The surface that the binder covered had two parts. One was a helix, with a run of nonpolar side chains bordered by acidic ones, and the other was a neighbouring patch of strands and a loop rich in small, nonpolar residues. Both belonged to our target, a protein containing a HicB-like antitoxin domain, and the binder was a helical miniprotein of 82 residues.

The target sequence was: MNMVKHFKMVIEKHSDGYIAYPIGIVGAVVGQGESYEKALSDVKSALNCYVEIFRQDILEHISPVEVFIAETGVTV

The starting binder was: DREAIRMVLKNMLRFLDLGFEPDPKFEKVRTYDAGMAALDRIEAEVDEIFERHEPEDPELLALRERVLEAVAEGRERVEAAR

A model of the two together, with the target as the first chain:
């Protein structure tokens, strides 16, 4: 009875490092690192811990969403 | 189990320090209701963790107090921005 649930992750590059966070998780789950790979690994670890703590109520901690990424231009 | 609780509490502190801004653009459109709801959820999750697992570890109890203090500070910021 081993299920793999896939989570959509956003990884942002900032001047002082990388920040990662899942989409569709209600709780405060974030990751950080000096690289894309380290931030992703960090948020995955944070998410694993979150799931471990809230496994019995996991459906109450997930908000099912569809995510679309679009680009549009405006004059600034 | 103790390590998972520690990580979750530390992550709550990290989230609160970031001010709900993994994306800075979202900070400009945040509402009073959205800010308060996020703080309410963190507080509820802290309560759930300590009710369900009943840890007596002094470090975890200290982290709990740090998170609740950060939540209170966050509420003040959300109120001031209203």
């Amino acid at each position: 009875m081993n299920m793999v649930k896939h989570f959509k992750m956003v990884i942002e590059k900032h001047s002082d490092g990388y920040i990662a966070y899942p989409i569709g998780i209600v709780g405060a789950v974030v990751g950080q690192g000096e690289s894309y790979e380290k931030a992703l690994s960090d948020v995955k670890s944070a998410l694993n811990c979150y799931v471990e703590i809230f496994r019995q109520d996991i459906l109450e901690h997930i908000s099912p969403v569809e995510v679309f990424i679009a680009e549009t231009g405006v004059t600034v | 189990d103790r390590e998972a609780i520690r990580m979750v509490l530390k992550n709550m502190l990290r989230f609160l320090d970031l001010g709900f801004e993994p994306d800075p653009k979202f900070e400009k459109v945040r509402t009073y209701d959205a800010g308060m709801a996020a703080l309410d959820r963190i507080e509820a999750e802290v309560d759930e963790i300590f009710e369900r697992h009943e840890p007596e570890d002094p470090e975890l109890l200290a982290l709990r107090e740090r998170v609740l203090e950060a939540v209170a500070e966050g509420r003040e910021r959300v109120e001031a921005a209203r």

Every structure and binding effect here was inferred by computation, and none was measured. At the start, the binder's first helix lay against target C49, I53, A28 and V30, the loop after it reached target H14, and its second helix met target V26, Y50, I53 and F54. Each mutant was built on the best design up to that point, which I will call the working design, and was compared with it.

Consider first R41S, which tended to leave predicted binding alone. The arginine, in the binder's second helix, had rested against target V26, and the short serine hardly reached it. That contact was apparently dispensable in this setting, but nothing was gained by removing it, so R41 stayed.

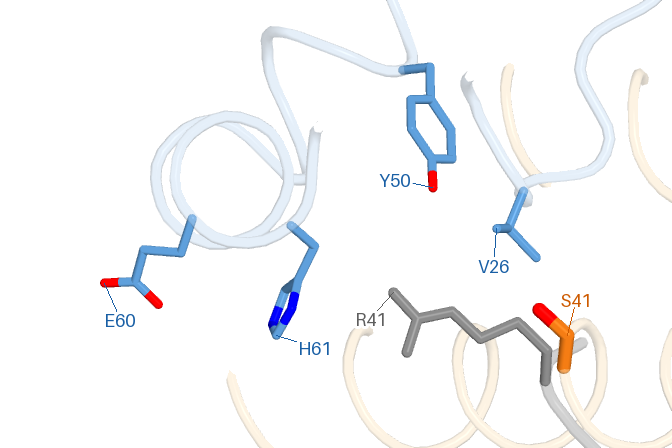
The binder's R41S replacement, with the old side chain in gray, the new one in orange, and target V26, Y50, E60 and H61 in blue. Each close-up shows one of several predicted models, with close polar atoms joined by dashes; the text follows the consensus of the predictions, so the two can differ.

Bearing I5V in its first helix, the binder was predicted to hold the target with about the same strength. Valine is one carbon smaller than isoleucine but similarly branched and nonpolar, and it kept the contact with target I53. Binder H53 also picked up packing and a backbone hydrogen bond at that target residue, to no evident benefit. The working design kept I5.

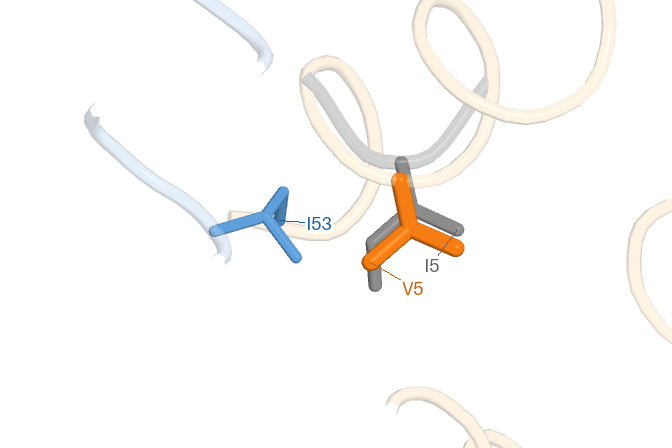
Binder I5V beside target I53.

A replacement was made in the second helix, H53F, and the computed outcome was a large improvement. Histidine had only grazed target I53, whereas phenylalanine settled against it. The likely explanation was that a wholly nonpolar ring made a better cover for an isoleucine than a polar ring did. Elsewhere, binder K25 gained a salt bridge to target D16 and binder K28 met target Y21, while the binder's A4 and E45 lost touch with target C49 and H61, respectively. This mutant became the working design.

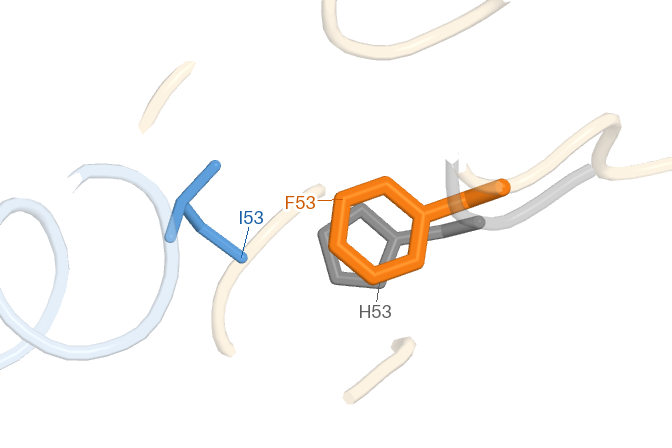
Binder H53F, shown with target I53.

Carrying F53Y, the modelled complex appeared less stable than that of the working design. Tyrosine made a hydrogen bond to the backbone of target I53 in place of the phenylalanine's packing. Binder E45 regained its contacts with target H61, and binder R52 formed a salt bridge with target D57, without making up the difference. Taken with histidine, this suggested that the site preferred a ring with no polar group. F53 was retained.

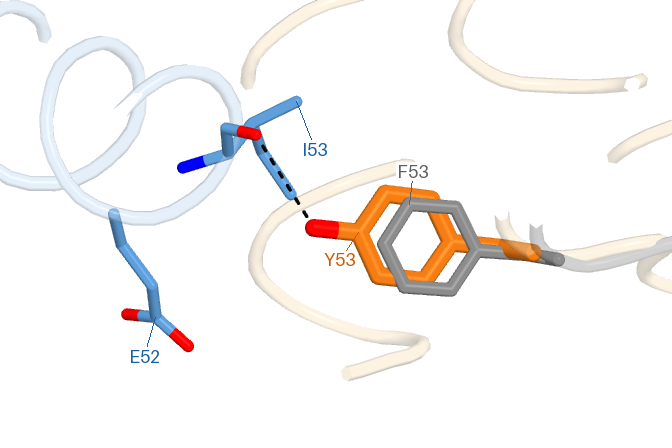
Binder F53Y near target E52 and I53.

For E21G, the model expected binding to rise. Neither side of this exchange, in the loop after the first helix, had a lasting contact with the target, and the only new encounter put binder D23 near the similarly charged target D16. So the contacts did not explain the gain. Glycine may have eased the loop's turn, or losing a negative charge may have helped. G21 was carried forward.

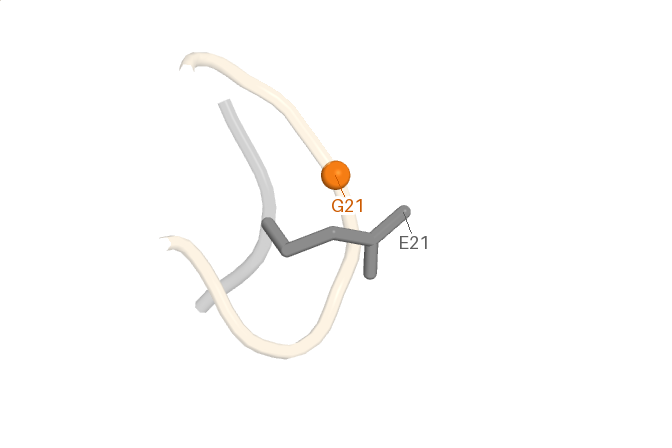
Binder E21G, with no target residue near enough to be drawn.

Binding was then computed for F15V, in the first helix, which neither helped nor hurt. Valine touched target A28 and V30, as phenylalanine had. Binder A4 regained target C49, while binder K28 and I42 parted from target Y21 and A28. A small nonpolar side chain seemed sufficient here, though no better, and F15 remained.

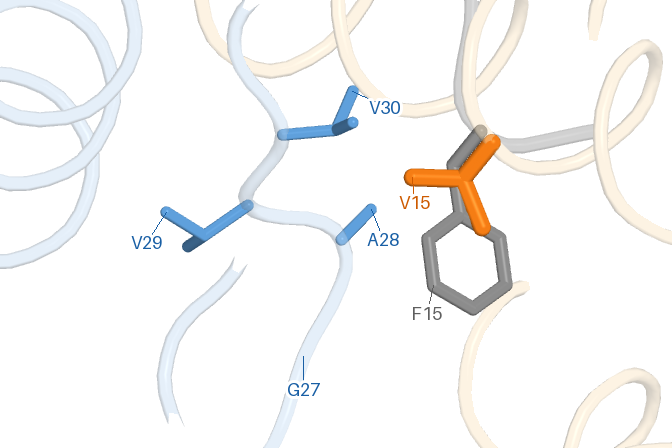
Binder F15V with target G27, A28, V29 and V30.

Now consider N11V, one helical turn earlier, which made little difference to predicted binding. Asparagine had merely brushed target A28, V30 and A46. Valine sat more firmly against target V29 and A46, but binder M12 lost its contact with target A28, so the effects may have cancelled. The replacement was not kept.

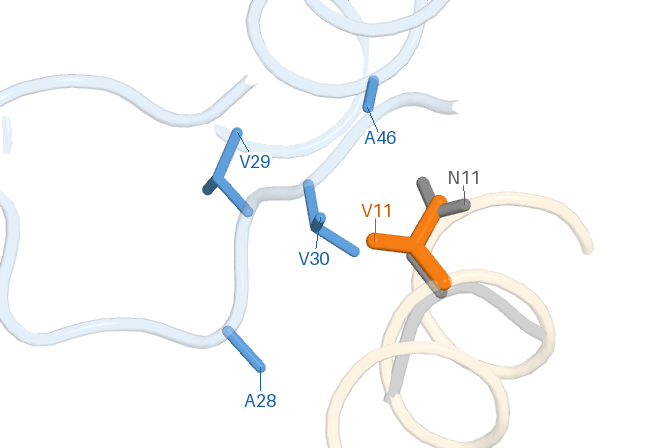
Binder N11V among target A28, V29, V30 and A46.

With F15K, the binder's computed grip on the target was essentially unchanged. Lysine gave up the ring's contact with target A28, kept V30, and formed hydrogen bonds to the backbone of target V26 and G27. With its hydrocarbon stem and charged tip, it plausibly traded some packing for polar bonding at about equal value. Phenylalanine stayed.

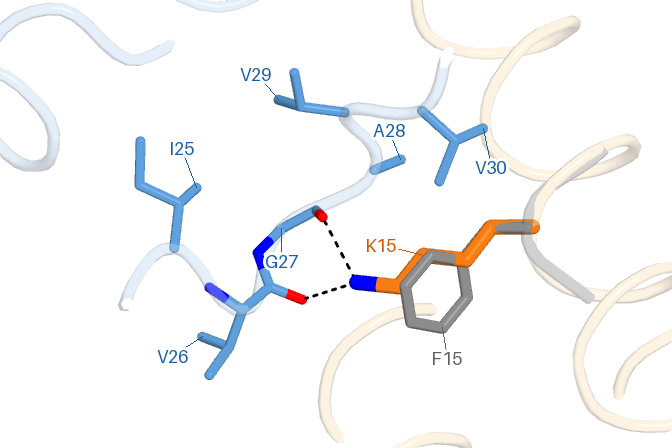
Binder F15K alongside the target stretch from I25 to V30.

The same position was changed by F15Y, and the predicted outcome was no real change. Tyrosine lay on target A28 and V30 just as phenylalanine did, and its hydroxyl added no new contact. The working design was left as it was.

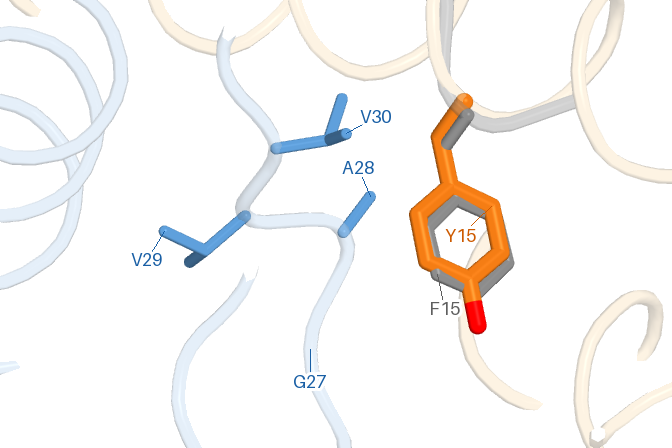
Binder F15Y beside target G27, A28, V29 and V30.

With F15H, the complex appeared less stable in the prediction. Histidine still touched target A28 and V30. Binder K28 and I42 lost their contacts with target Y21 and A28, but they had also done so with valine and lysine, at no apparent cost. Nor could polarity alone account for it, since lysine was tolerated. The decline went unexplained, and histidine was dropped.

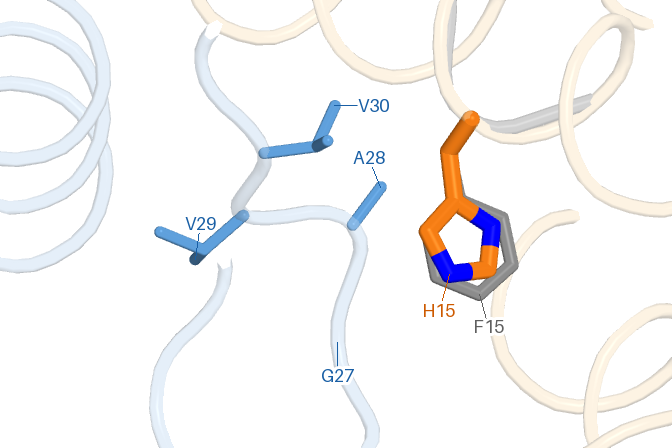
Binder F15H next to target G27, A28, V29 and V30.

For D1Y together with L18V, binding was expected to fall. At the binder's N terminus, tyrosine kept a contact with target E52 and removed the aspartate's like charge. In the first helix, valine held on to target I19 but exchanged target V30 for Q32. Shortening the leucine may have uncovered useful nonpolar surface, although the two effects could not be separated. Neither replacement was kept.

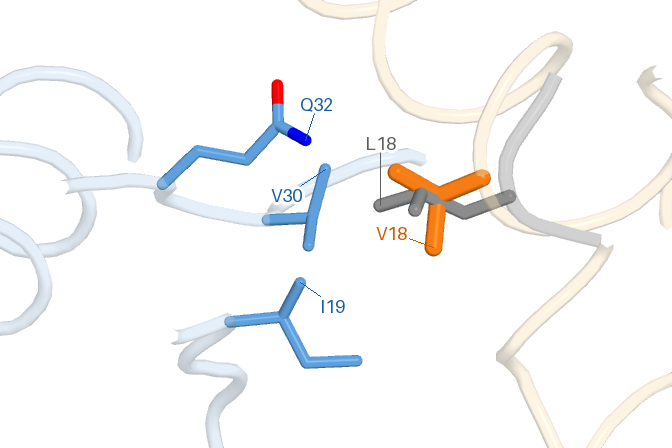
Binder L18V with target I19, V30 and Q32.

Binding was evaluated again for I5V, now alongside F53 and G21, and the computed result was about level. In this background, both isoleucine and valine only skimmed target I53, which presumably left little to win or lose. I5 remained.

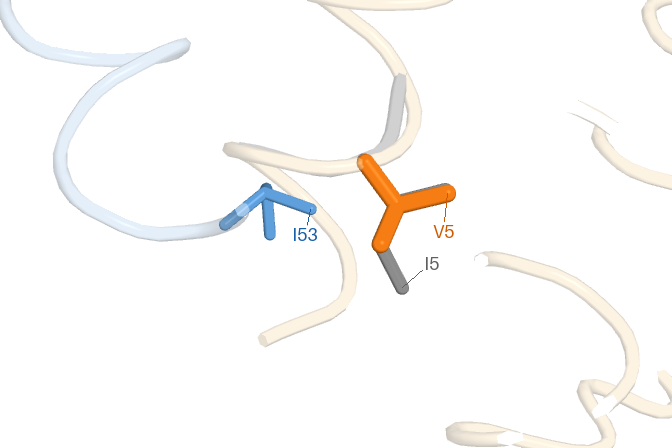
Binder I5V, drawn with target I53.

Consider the pair D1S and F15W, which tended to improve predicted binding. Aspartate had placed a negative charge beside target E52, whereas serine hydrogen-bonded to that glutamate through both its side chain and its backbone. Tryptophan brought a broader ring to the same target residues, A28 and V30, that phenylalanine had covered. Binder A4 gained target C49, while binder F26 and K28 let go of target V30 and Y21. Either replacement could have supplied the benefit, and both entered the working design.

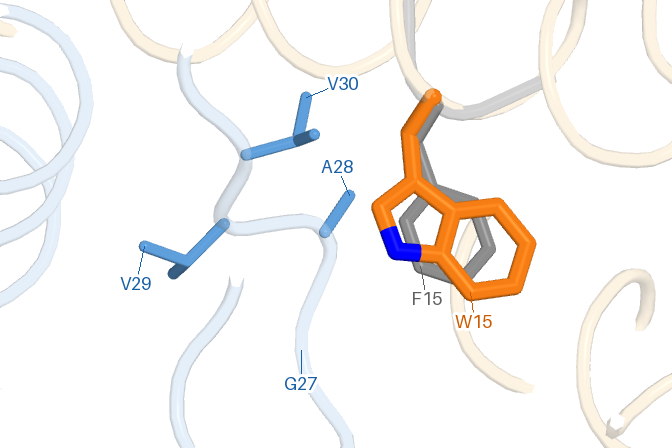
Binder F15W shown with target G27, A28, V29 and V30.

Bearing S1L and E45V, the binder was modelled as binding about as strongly as before. Leucine kept the backbone hydrogen bond to target E52 and touched target I53, but lacked serine's side-chain bond. In the second helix, valine kept target F54 and removed a like charge near target D57, while giving up target Y50. Some packing was gained along the first helix, but binder R41 lost its polar links to target Y50 and D57. These trades may have balanced, and the pair was set aside.

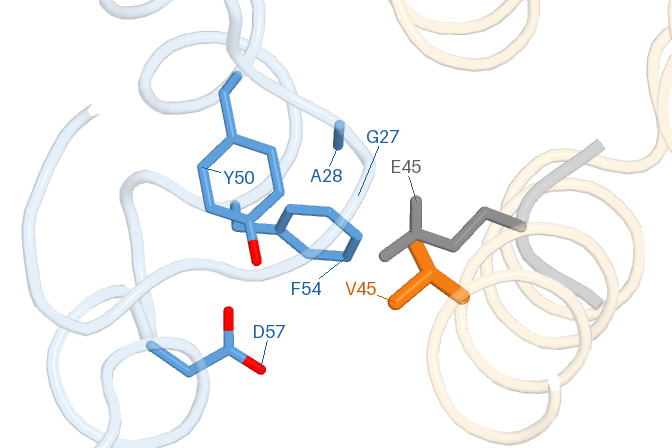
Binder E45V amid target G27, A28, Y50, F54 and D57.

A single replacement was made, E45L, and the outcome for computed binding was an improvement. Glutamate had hydrogen-bonded to target Y50 and leaned on Y50 and F54, at the price of sitting near the acidic target D57. Leucine kept only the contact with F54. Meanwhile binder I5 closed on target I53, binder W15 shifted from target A28 to V26 and G27, and binder I42 also left A28.

An uncharged, nonpolar side chain probably suited the aromatic ring and its acidic neighbour. Valine had removed the charge too, so leucine's longer reach may have mattered, but valine had come with S1L, which clouded the comparison. L45 was carried forward.

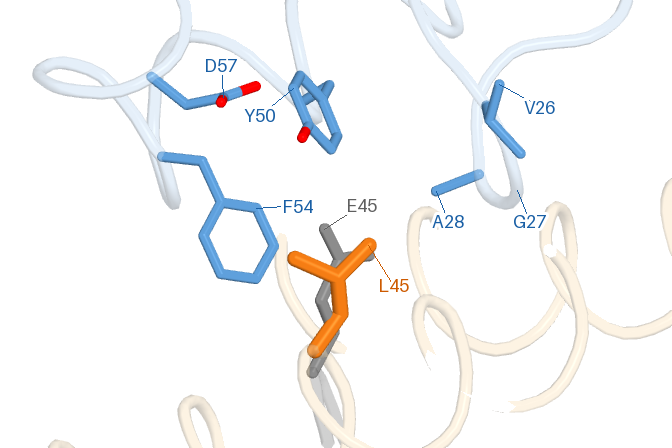
Binder E45L with target V26, G27, A28, Y50, F54 and D57.

Carrying L18Y and D23K, the modelled complex appeared about as stable as before. Tyrosine preserved leucine's contacts with target I19 and V30 but not Q32. In the binder's loop, lysine removed the like charge near target D16, yet found no lasting partner. Added packing by binder R14 and K28 did not tip the balance, and neither replacement was adopted.

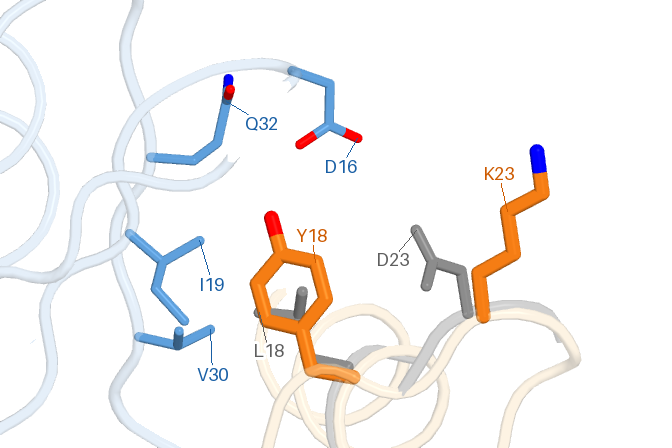
Binder L18Y and D23K near target D16, I19, V30 and Q32.

For M12F, in the first helix, the model expected binding to fall. Methionine had touched target A28, and phenylalanine touched G27 as well, so the contacts gave no obvious reason. Perhaps a rigid ring fitted less comfortably than a flexible chain so close to the target's backbone. M12 stayed.

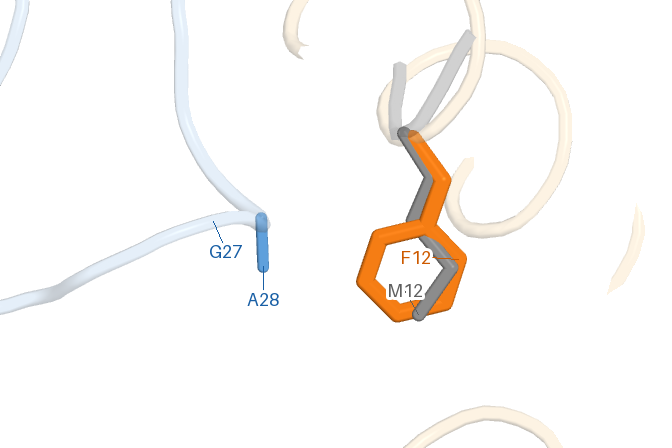
Binder M12F beside target G27 and A28.

Binding was computed for E48R, in the second helix, which brought neither clear help nor harm. Both side chains lay against target F54. The new arginine formed a salt bridge with target D57, but binder R41 lost its own, so the aspartate seemed simply to have changed partners. E48 was retained.

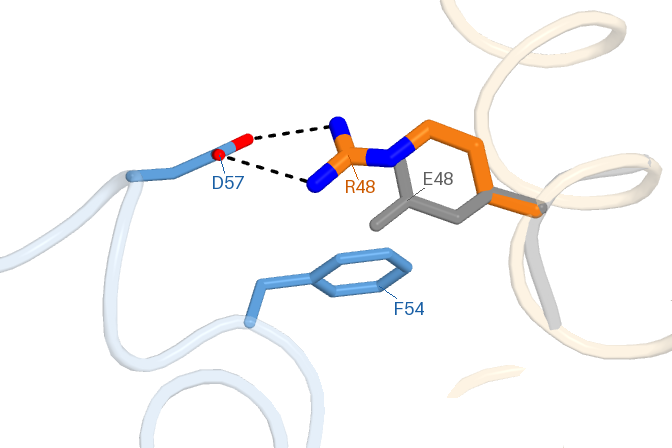
Binder E48R with target F54 and D57.

Consider K25F, in the binder's loop, which tended to worsen predicted binding. Lysine had lain along target H14 and I19 while forming a salt bridge with target D16. Phenylalanine preserved the packing but could not pair with the charge. That loss was the likely cause, even though binder D23 no longer sat near the same target aspartate. K25 was kept.

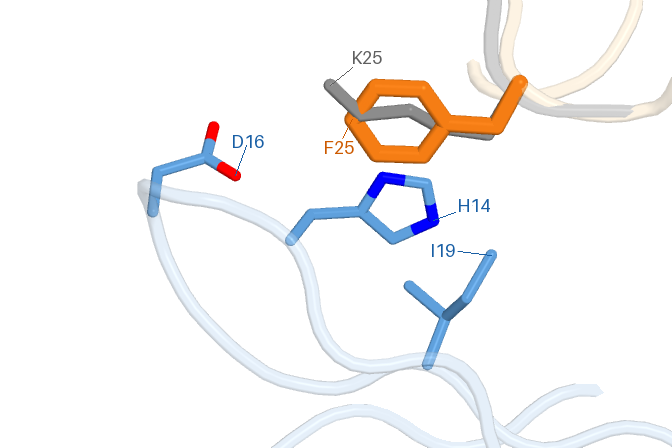
Binder K25F near target H14, D16 and I19.

The best design overall thus carried D1S, F15W, E21G, E45L and H53F. It was predicted to bind far better than the starting design, and its interface was modelled with confidence.

Its sequence was: SREAIRMVLKNMLRWLDLGFGPDPKFEKVRTYDAGMAALDRIEALVDEIFERFEPEDPELLALRERVLEAVAEGRERVEAAR

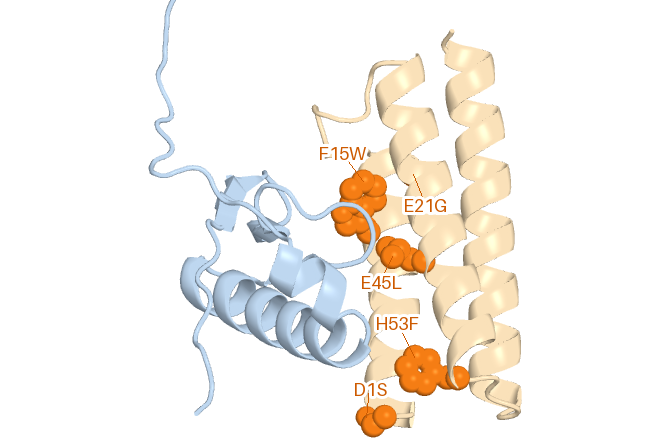
The whole final complex, with the target in pale blue, the binder in pale orange, and side chains that differ from the start as orange spheres.

So what did this target want from a binder? Above all, the predictions favored nonpolar cover for target I53 and F54, supplied by phenylalanine at binder position 53 and leucine at 45. Binder A4, I5, M7, V8 and I49 completed that patch and extended it over target C49. Against the target's loop and strands, they favored a flexible methionine at 12, and the best design kept leucine at 18. Position 15 accepted varied side chains, and tryptophan there was favored in combination with a small, neutral hydrogen-bonding serine at position 1.

Around those patches, the favored design answered the target's acids with positive charges, pairing binder K25, R14 and R41 with target D16, D42 and D57, and it had glycine at loop position 21. The predictions argued against polar rings at binder position 53, glutamate at 45, histidine at 15, phenylalanine at 12 or 25, and the combination of tyrosine at 1 with valine at 18.